Nanobody design against the ATP synthase epsilon chain from Alphaproteobacteria

Target sequence: MSDTTNLEIVTPSMVLVSEPVEMVVVPGADGQIGALPRHSKVMSTLDRGIVNIYNDSKISSRVMIDGGIVEINENSVVILAERAEKLDKVNKQILEEKLLDLKAQQNDTDPNISSLAAKNSSFLSAVLENIE

Starting nanobody, numbered sequentially along the chain: EVQLVESGGGLVQPGGSLRLSCAASGYTVSDWSTGWYRQAPGKGREFVAAIYYGGFIFYADSVKGRFTISRDNSKNTVYLQMNSLRAEDTAVYYCAASRGFRIDTGYWGQGTQVTVSS

Computed backbone of the complex, before any changes:
């Protein structure tokens, strides 16, 4: 069948994606990087952005990340991201409810709670902008 | 043979500080990824902090601003400086290491107990 590379998208806590793919395009700090099978070895930092996963010569899925690192080898692509969210088939209303909760937490008097809520709110807002 | 030996755990009051050390042998800490995980009673292991090969550093949200990971290449040792400790930080802290970004699938130390109580 089609020539593929093994993609993993992980956070320090979990594996979000683990599958063979035809190509993946990542938001590198110096511009987008396309990772195909038999790609030379590359390691780069990633900006906040969308990871585009290609199968059947088209984007088959998208994952939003909030910065990270990519390692590309001949047979694999590993993305380590601090925050990551799959964009396919999300329930917009559930995400909007989460965003309201996070915005309320930004008003918390505990600076640890309010600061974290602001970061999570910013990321989730970016996610919502990309599913519409 | 890869070995990781944690030290520096103990009993500390809330608001206090501890520095954990992970002495590594069988690999060079600058060439691998090394991280800290913790496990409280009745809970699964959770990520705390890591310094990945290439020098990239990630923290769990619950410890950002309070904990600092660092390494000393001359001593082949990775440190976790823990400040502003809270009761919920009570756990066994484990050092782990791997060649890649998936530290949790690599080598593990035996753990060191950290207890935060009055």
């Amino acid at each position: 069948m089609s020539d593929t590379t093994n993609l993993e998208i992980v956070t320090p806590s979990m594996v979000l994606v683990s599958e063979p793919v035809e190509m993946v395009v990542v938001p590198g700090a110096d511009g987008q990087i396309g990772a195909l099978p038999r790609h030379s070895k590359v390691m780069s930092t990633l900006d906040r952005g969308i990871v585009n996963i290609y199968n059947d010569s088209k984007i088959s899925s998208r994952v939003m990340i909030d910065g990270g690192i990519v390692e590309i080898n001949e047979n694999s692509v590993v993305i380590l991201a601090e925050r990551a969210e799959k964009l396919d088939k999300v329930n917009k209303q559930i995400l909007e409810e989460k965003l309201l909760d996070l915005k309320a937490q930004q008003n918390d008097t505990d600076p640890n709670i309010s600061s974290l809520a602001a970061k999570n709110s910013s990321f989730l807002s970016a996610v919502l902008e990309n599913i519409e | 043979e890869v070995q990781l030996v944690e030290s520096g755990g103990g009993l500390v009051q809330p608001g206090g500080s501890l520095r954990l050390s992970c002495a590594a042998s069988g690999y060079t800490v600058s060439d691998w990824s090394t991280g800290w995980y913790r496990q409280a009673p009745g809970k699964g292991r959770e990520f705390v902090a890591a310094i990945y090969y290439g020098g990239f550093i990630f923290y769990a949200d619950s410890v950002k601003g309070r904990f600092t990971i660092s390494r000393d290449n001359s001593k082949n040792t990775v440190y976790l400086q823990m400040n502003s400790l809270r009761a919920e930080d009570t756990a066994v802290y484990y050092c782990a290491a791997s060649r890649g970004f998936r530290i949790d699938t690599g080598y593990w130390g035996q753990g060191t107990q950290v207890t935060v109580s009055s």

All structures and binding outcomes here are computational estimates, and none has been measured.

Q: Is Y53F, in the nanobody's CDR2, predicted to improve binding, or is it a liability?

A: It is a predicted liability. Y53 rests against target M43 and hydrogen-bonds to target E71. Phenylalanine touches both but lacks the hydroxyl, so the lost bond is the likely cost. The starting design remains the template, the best design so far, on which each step builds.

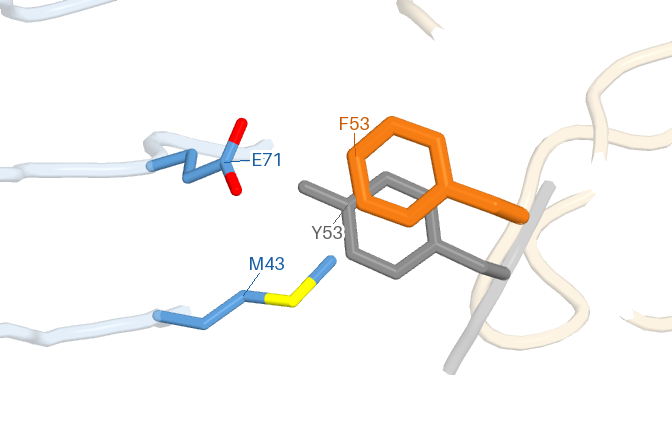
Y53F beside target M43 and E71, with the old side chain gray, the new one orange and the target's residues blue. The close-ups each come from a single predicted structure, whose polar contacts are dashed; the text follows the consensus of the predictions, so the two can differ.

Q: Would the R102Y variant, edited in CDR3, be preferred over the template for engaging the target?

A: No, the template is predicted to bind far better. R102 forms a salt bridge with target E8 and lies against target V10. Tyrosine substitutes a bulky, neutral ring, but the variant has no reliable modelled pose to show which difference matters.

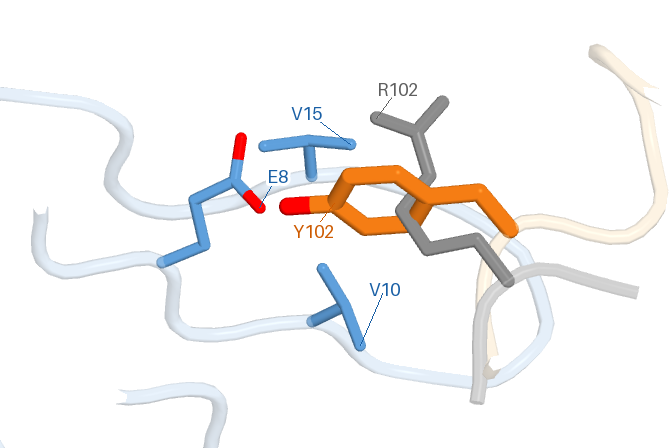
R102Y with target E8, V10 and V15.

Q: If we make F58T in CDR2, do we lose predicted affinity?

A: Yes, predicted affinity falls sharply. The F58 ring covers target P12, L80, A81 and E82. Threonine is probably too small to span that patch, and the complex can no longer be modelled with confidence.

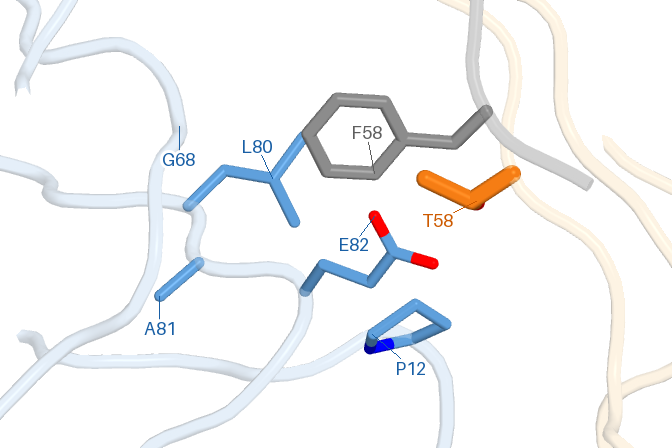
F58T with target P12, L80, A81 and E82.

Q: Does R102H improve predicted binding, or is it a liability?

A: Neither; it is about neutral in the model. Histidine keeps the contact with target V10 but gives up the salt bridge to E8. Elsewhere, binder D61 gains a salt bridge with target K119 and binder R86 a hydrogen bond to target N112, which may compensate. The bridge to E8 thus seems dispensable here. The template keeps R102.

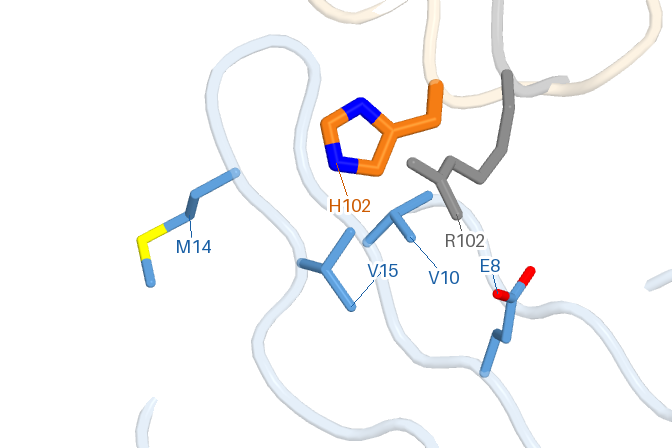
R102H with target E8, V10, M14 and V15.

Q: Would the Y53W variant be preferred over the template?

A: No, it is expected to bind far less well, and its placement is uncertain. Tryptophan can donate a hydrogen bond, but its double ring may not fit where tyrosine meets target M43 and E71.

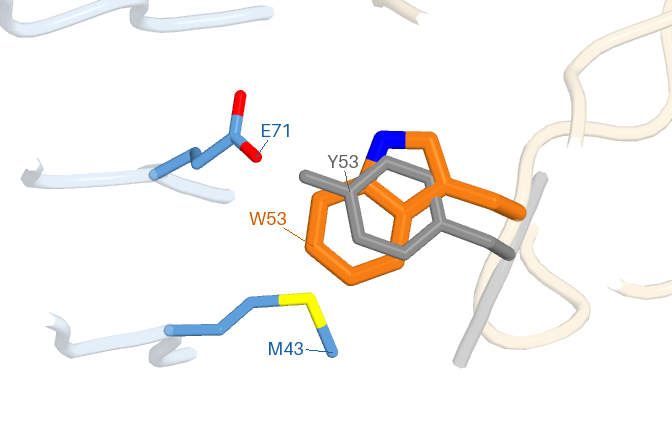
Y53W with target M43 and E71.

Q: If we make Y53H, is affinity expected to drop?

A: No, predicted affinity rises. Like tyrosine, histidine leans on target M43 and hydrogen-bonds to target E71. The contacts alone do not explain the gain, though a compact polar ring may suit this spot better. Y53H joins the template.

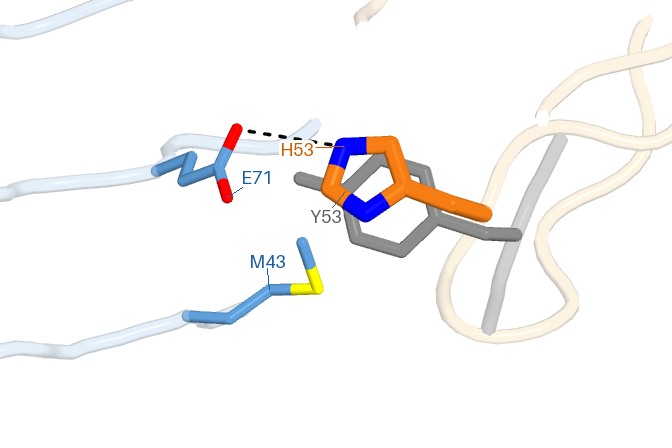
Y53H with target M43 and E71.

Q: Is F101L, in CDR3, predicted to help binding or to hinder it?

A: It is predicted to hinder it. F101 sits on target I69, E71, V78 and L80, a mostly hydrophobic strand surface. Leucine picks up target M43 and V70 but leaves L80. Binder Y52 gains contact with target I69, while binder Y37 loses a hydrogen bond to the target's P12 backbone. A flat ring probably fits this surface better than a branched chain, and F101 stays.

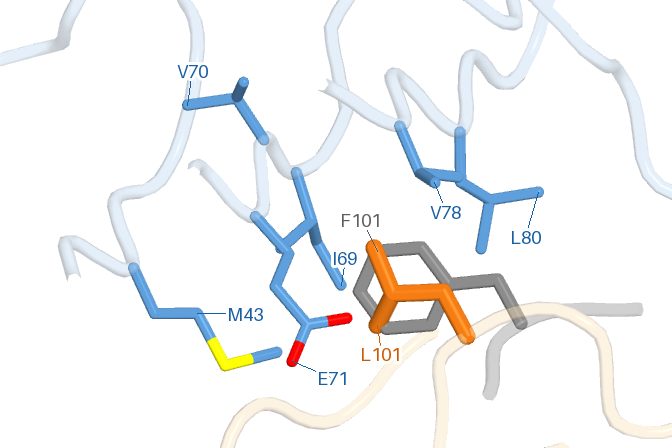
F101L with target M43, I69, V70, E71, V78 and L80.

Q: Would the F56V variant, edited in CDR2, be preferred over the template?

A: Yes, it is predicted to bind better. F56 touches target M43, T45 and I69, whereas valine touches only I69. Binder K64 is no longer close to the like-charged target K119, which may help, although binder Y37 loses its bond to the target's P12 backbone. Fewer contacts do not readily explain a gain, but a small hydrophobic group appears sufficient here. F56V is carried forward.

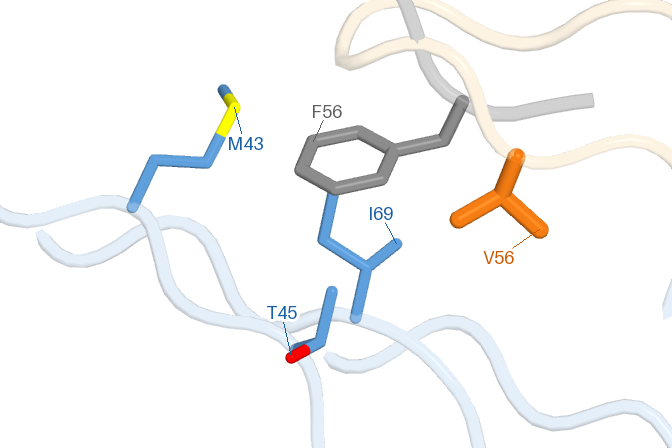
F56V with target M43, T45 and I69.

Q: If we make F58D, do we lose predicted affinity?

A: Yes, a great deal, and no dependable pose emerges. Aspartate removes the ring that covers target P12, L80, A81 and E82. It would also put a negative charge near E82 and a largely nonpolar patch, both plausible penalties.

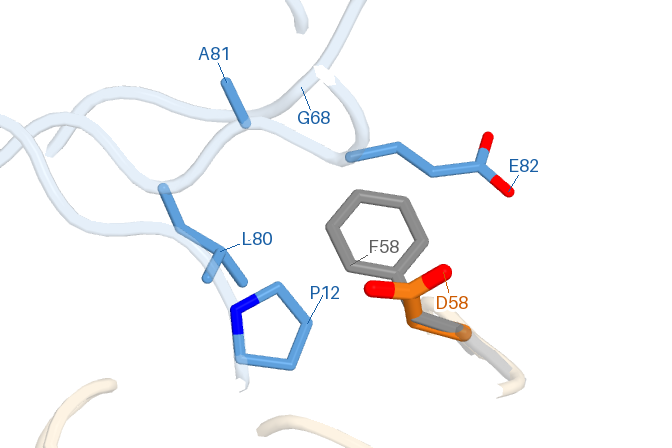
F58D overlaid on the earlier design's pose, with target P12, L80, A81 and E82.

Q: Does H53F improve predicted binding, or is it a liability?

A: It is a large predicted liability, leaving the binding mode unclear. H53 contacts target M43 and hydrogen-bonds to target E71, a bond phenylalanine cannot make. As in the first step, this suggests that E71 needs a polar partner.

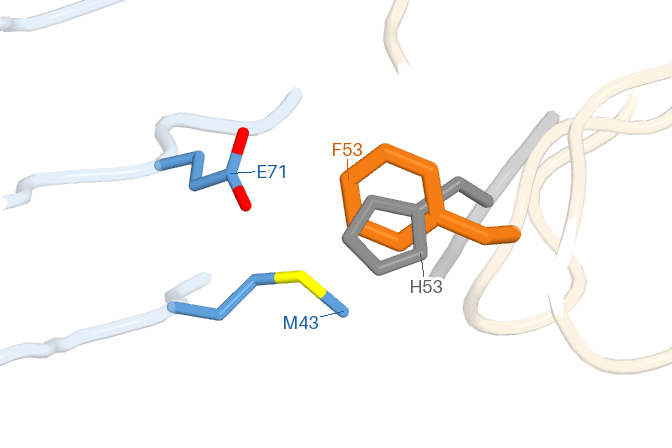
H53F with target M43 and E71.

Q: Would the Y52Q variant, edited in CDR2, be preferred over the template?

A: No, the template is expected to bind much better. Y52 lies against target P12 and L80. Flexible, polar glutamine presumably makes a poor cover for these nonpolar residues, and the model cannot place the variant reliably.

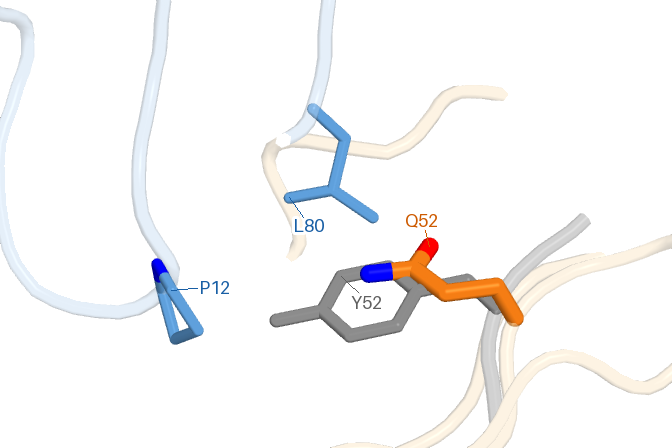
Y52Q overlaid on the earlier design's pose, with target P12 and L80.

Q: If we make F101V, is affinity expected to drop?

A: Yes, predicted affinity drops steeply. Valine holds on to target V78 and L80 but no longer reaches I69 or E71. Binder Y52 gains contact with target I69, and binder R102 loses contact with target V15. Valine seems too short to fill the space left by the ring.

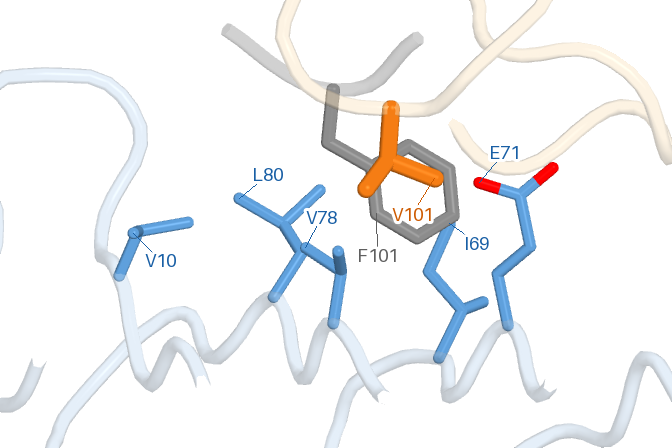
F101V with target V10, I69, E71, V78 and L80.

Q: Is F101I+R102Y predicted to improve binding, or is it a liability?

A: It is a major predicted liability, with no trustworthy pose. In the template, F101 covers target I69, E71, V78 and L80, while R102 rests on target V10 and V15. R102Y has already fared badly alone, as have other replacements for F101, so either edit or both could be responsible.

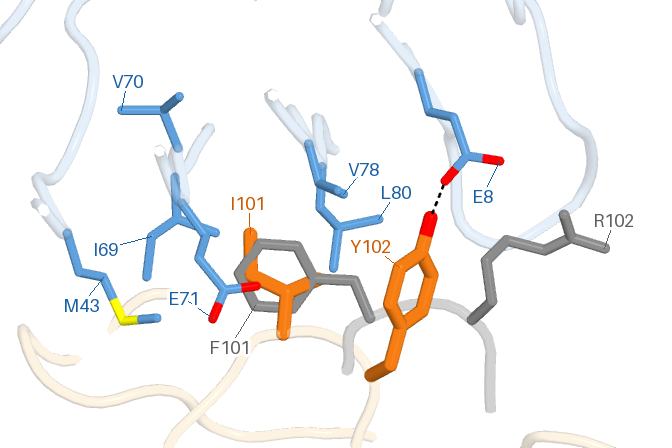
F101I+R102Y with target E8, M43, I69, E71, V78 and L80.

Q: Would the F58Y+Y59S variant, with both edits in CDR2, be preferred over the template?

A: Yes, its predicted binding is better. Y58 keeps the ring's contacts with target P12, L80, A81 and E82 and adds a hydroxyl. Binder position 59 only grazes target E82, as either tyrosine or serine. The unchanged contacts do not explain the gain, and neither edit is tried alone, so neither can take the credit. Both enter the template.

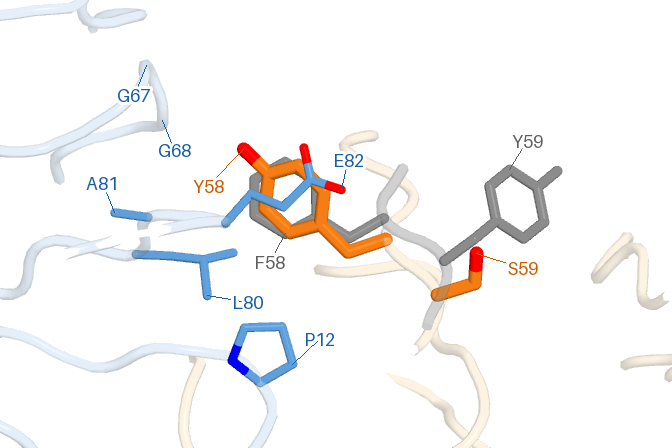
F58Y+Y59S with target P12, L80, A81 and E82.

Q: If we make Y52L, do we lose predicted affinity?

A: Yes, the predicted loss is large and the pose becomes uncertain. Leucine is hydrophobic, yet it fails to stand in for tyrosine against target P12 and L80. Together with Y52Q, this suggests a need for tyrosine's broad ring, its hydroxyl or both.

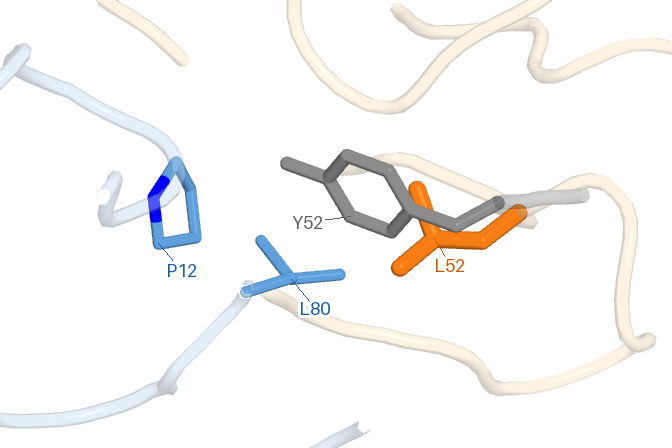
Y52L overlaid on the earlier design's pose, with target P12 and L80.

Q: Does F101M help predicted binding or hinder it?

A: It hinders predicted binding severely. Methionine still reaches target I69, V78 and L80 and loses only E71, which seems too little to explain the drop. Along with the leucine and valine results, it points to the importance of phenylalanine's rigid, flat shape.

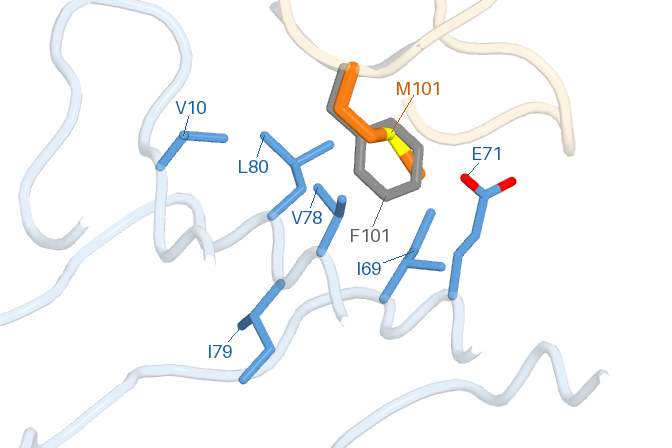
F101M with target V10, I69, E71, V78 and L80.

Q: Would the S59K variant be preferred over the template?

A: No, the template is predicted to bind better. Lysine might seem a natural partner for target E82, but like serine it hardly touches that residue and forms no salt bridge. The contacts give no clear reason for the decline.

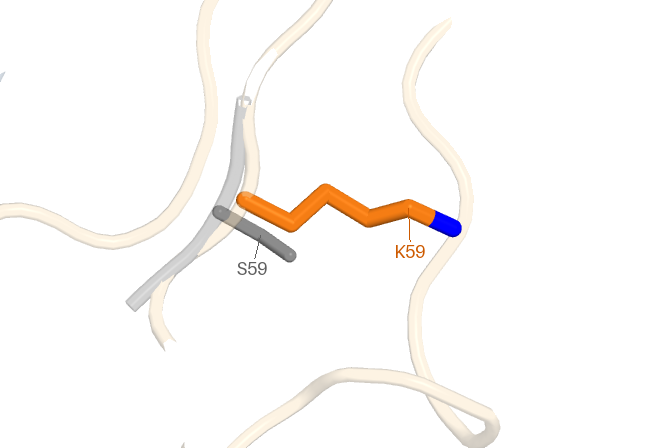
S59K, with no target residue close enough to be drawn.

Q: If we make V56R, is affinity expected to drop?

A: Yes, predicted affinity falls a long way, and the model settles on no convincing pose. V56 makes a small hydrophobic contact with target I69, where a long, charged arginine is probably hard to accommodate. The template keeps valine.

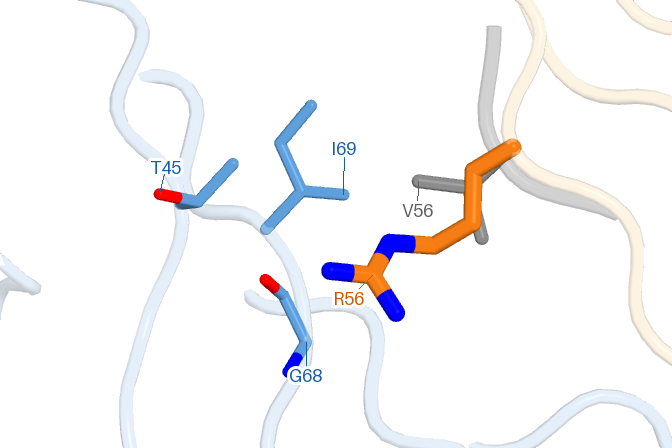
V56R overlaid on the earlier design's pose, with target T45, G68 and I69.

The best design overall carries Y53H+F56V+F58Y+Y59S. It is predicted to bind far better than the starting nanobody, with a confidently modelled interface.

Final sequence: EVQLVESGGGLVQPGGSLRLSCAASGYTVSDWSTGWYRQAPGKGREFVAAIYHGGVIYSADSVKGRFTISRDNSKNTVYLQMNSLRAEDTAVYYCAASRGFRIDTGYWGQGTQVTVSS

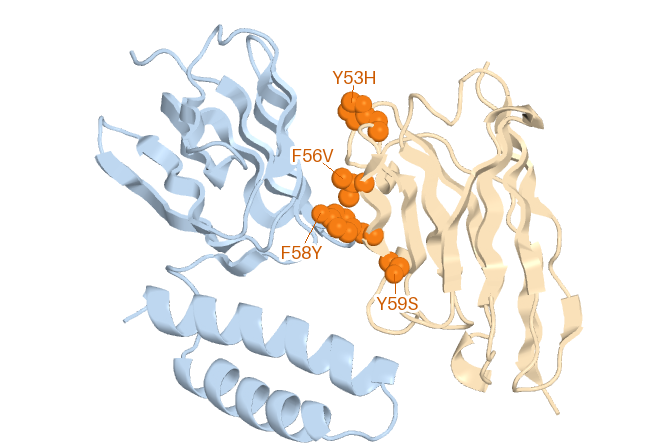
The whole final complex, with the target pale blue, the binder pale orange and the side chains that differ from the start as orange spheres.

Against this target, the predictions favor aromatic rings over the surface formed by its P12, I69, V78 and L80. Binder Y52, F101 and tyrosine or phenylalanine at 58 appear to carry the interface, and every non-aromatic replacement tried at these positions lowers predicted binding. Binder position 53 does best with histidine, a compact ring that hydrogen-bonds to target E71, and position 56 with a small hydrophobic valine against target I69. Position 102, beside target E8 and V10, accepts arginine or histidine.

The final model also has binder F47 on target P12, binder D61 hydrogen-bonded to target N120 and binder K64 in a salt bridge with target E82, though no step edits these positions. In the binder, the predictions argue against phenylalanine or tryptophan at 53, tyrosine at 102, and the charged side chains tried at 56, 58 and 59.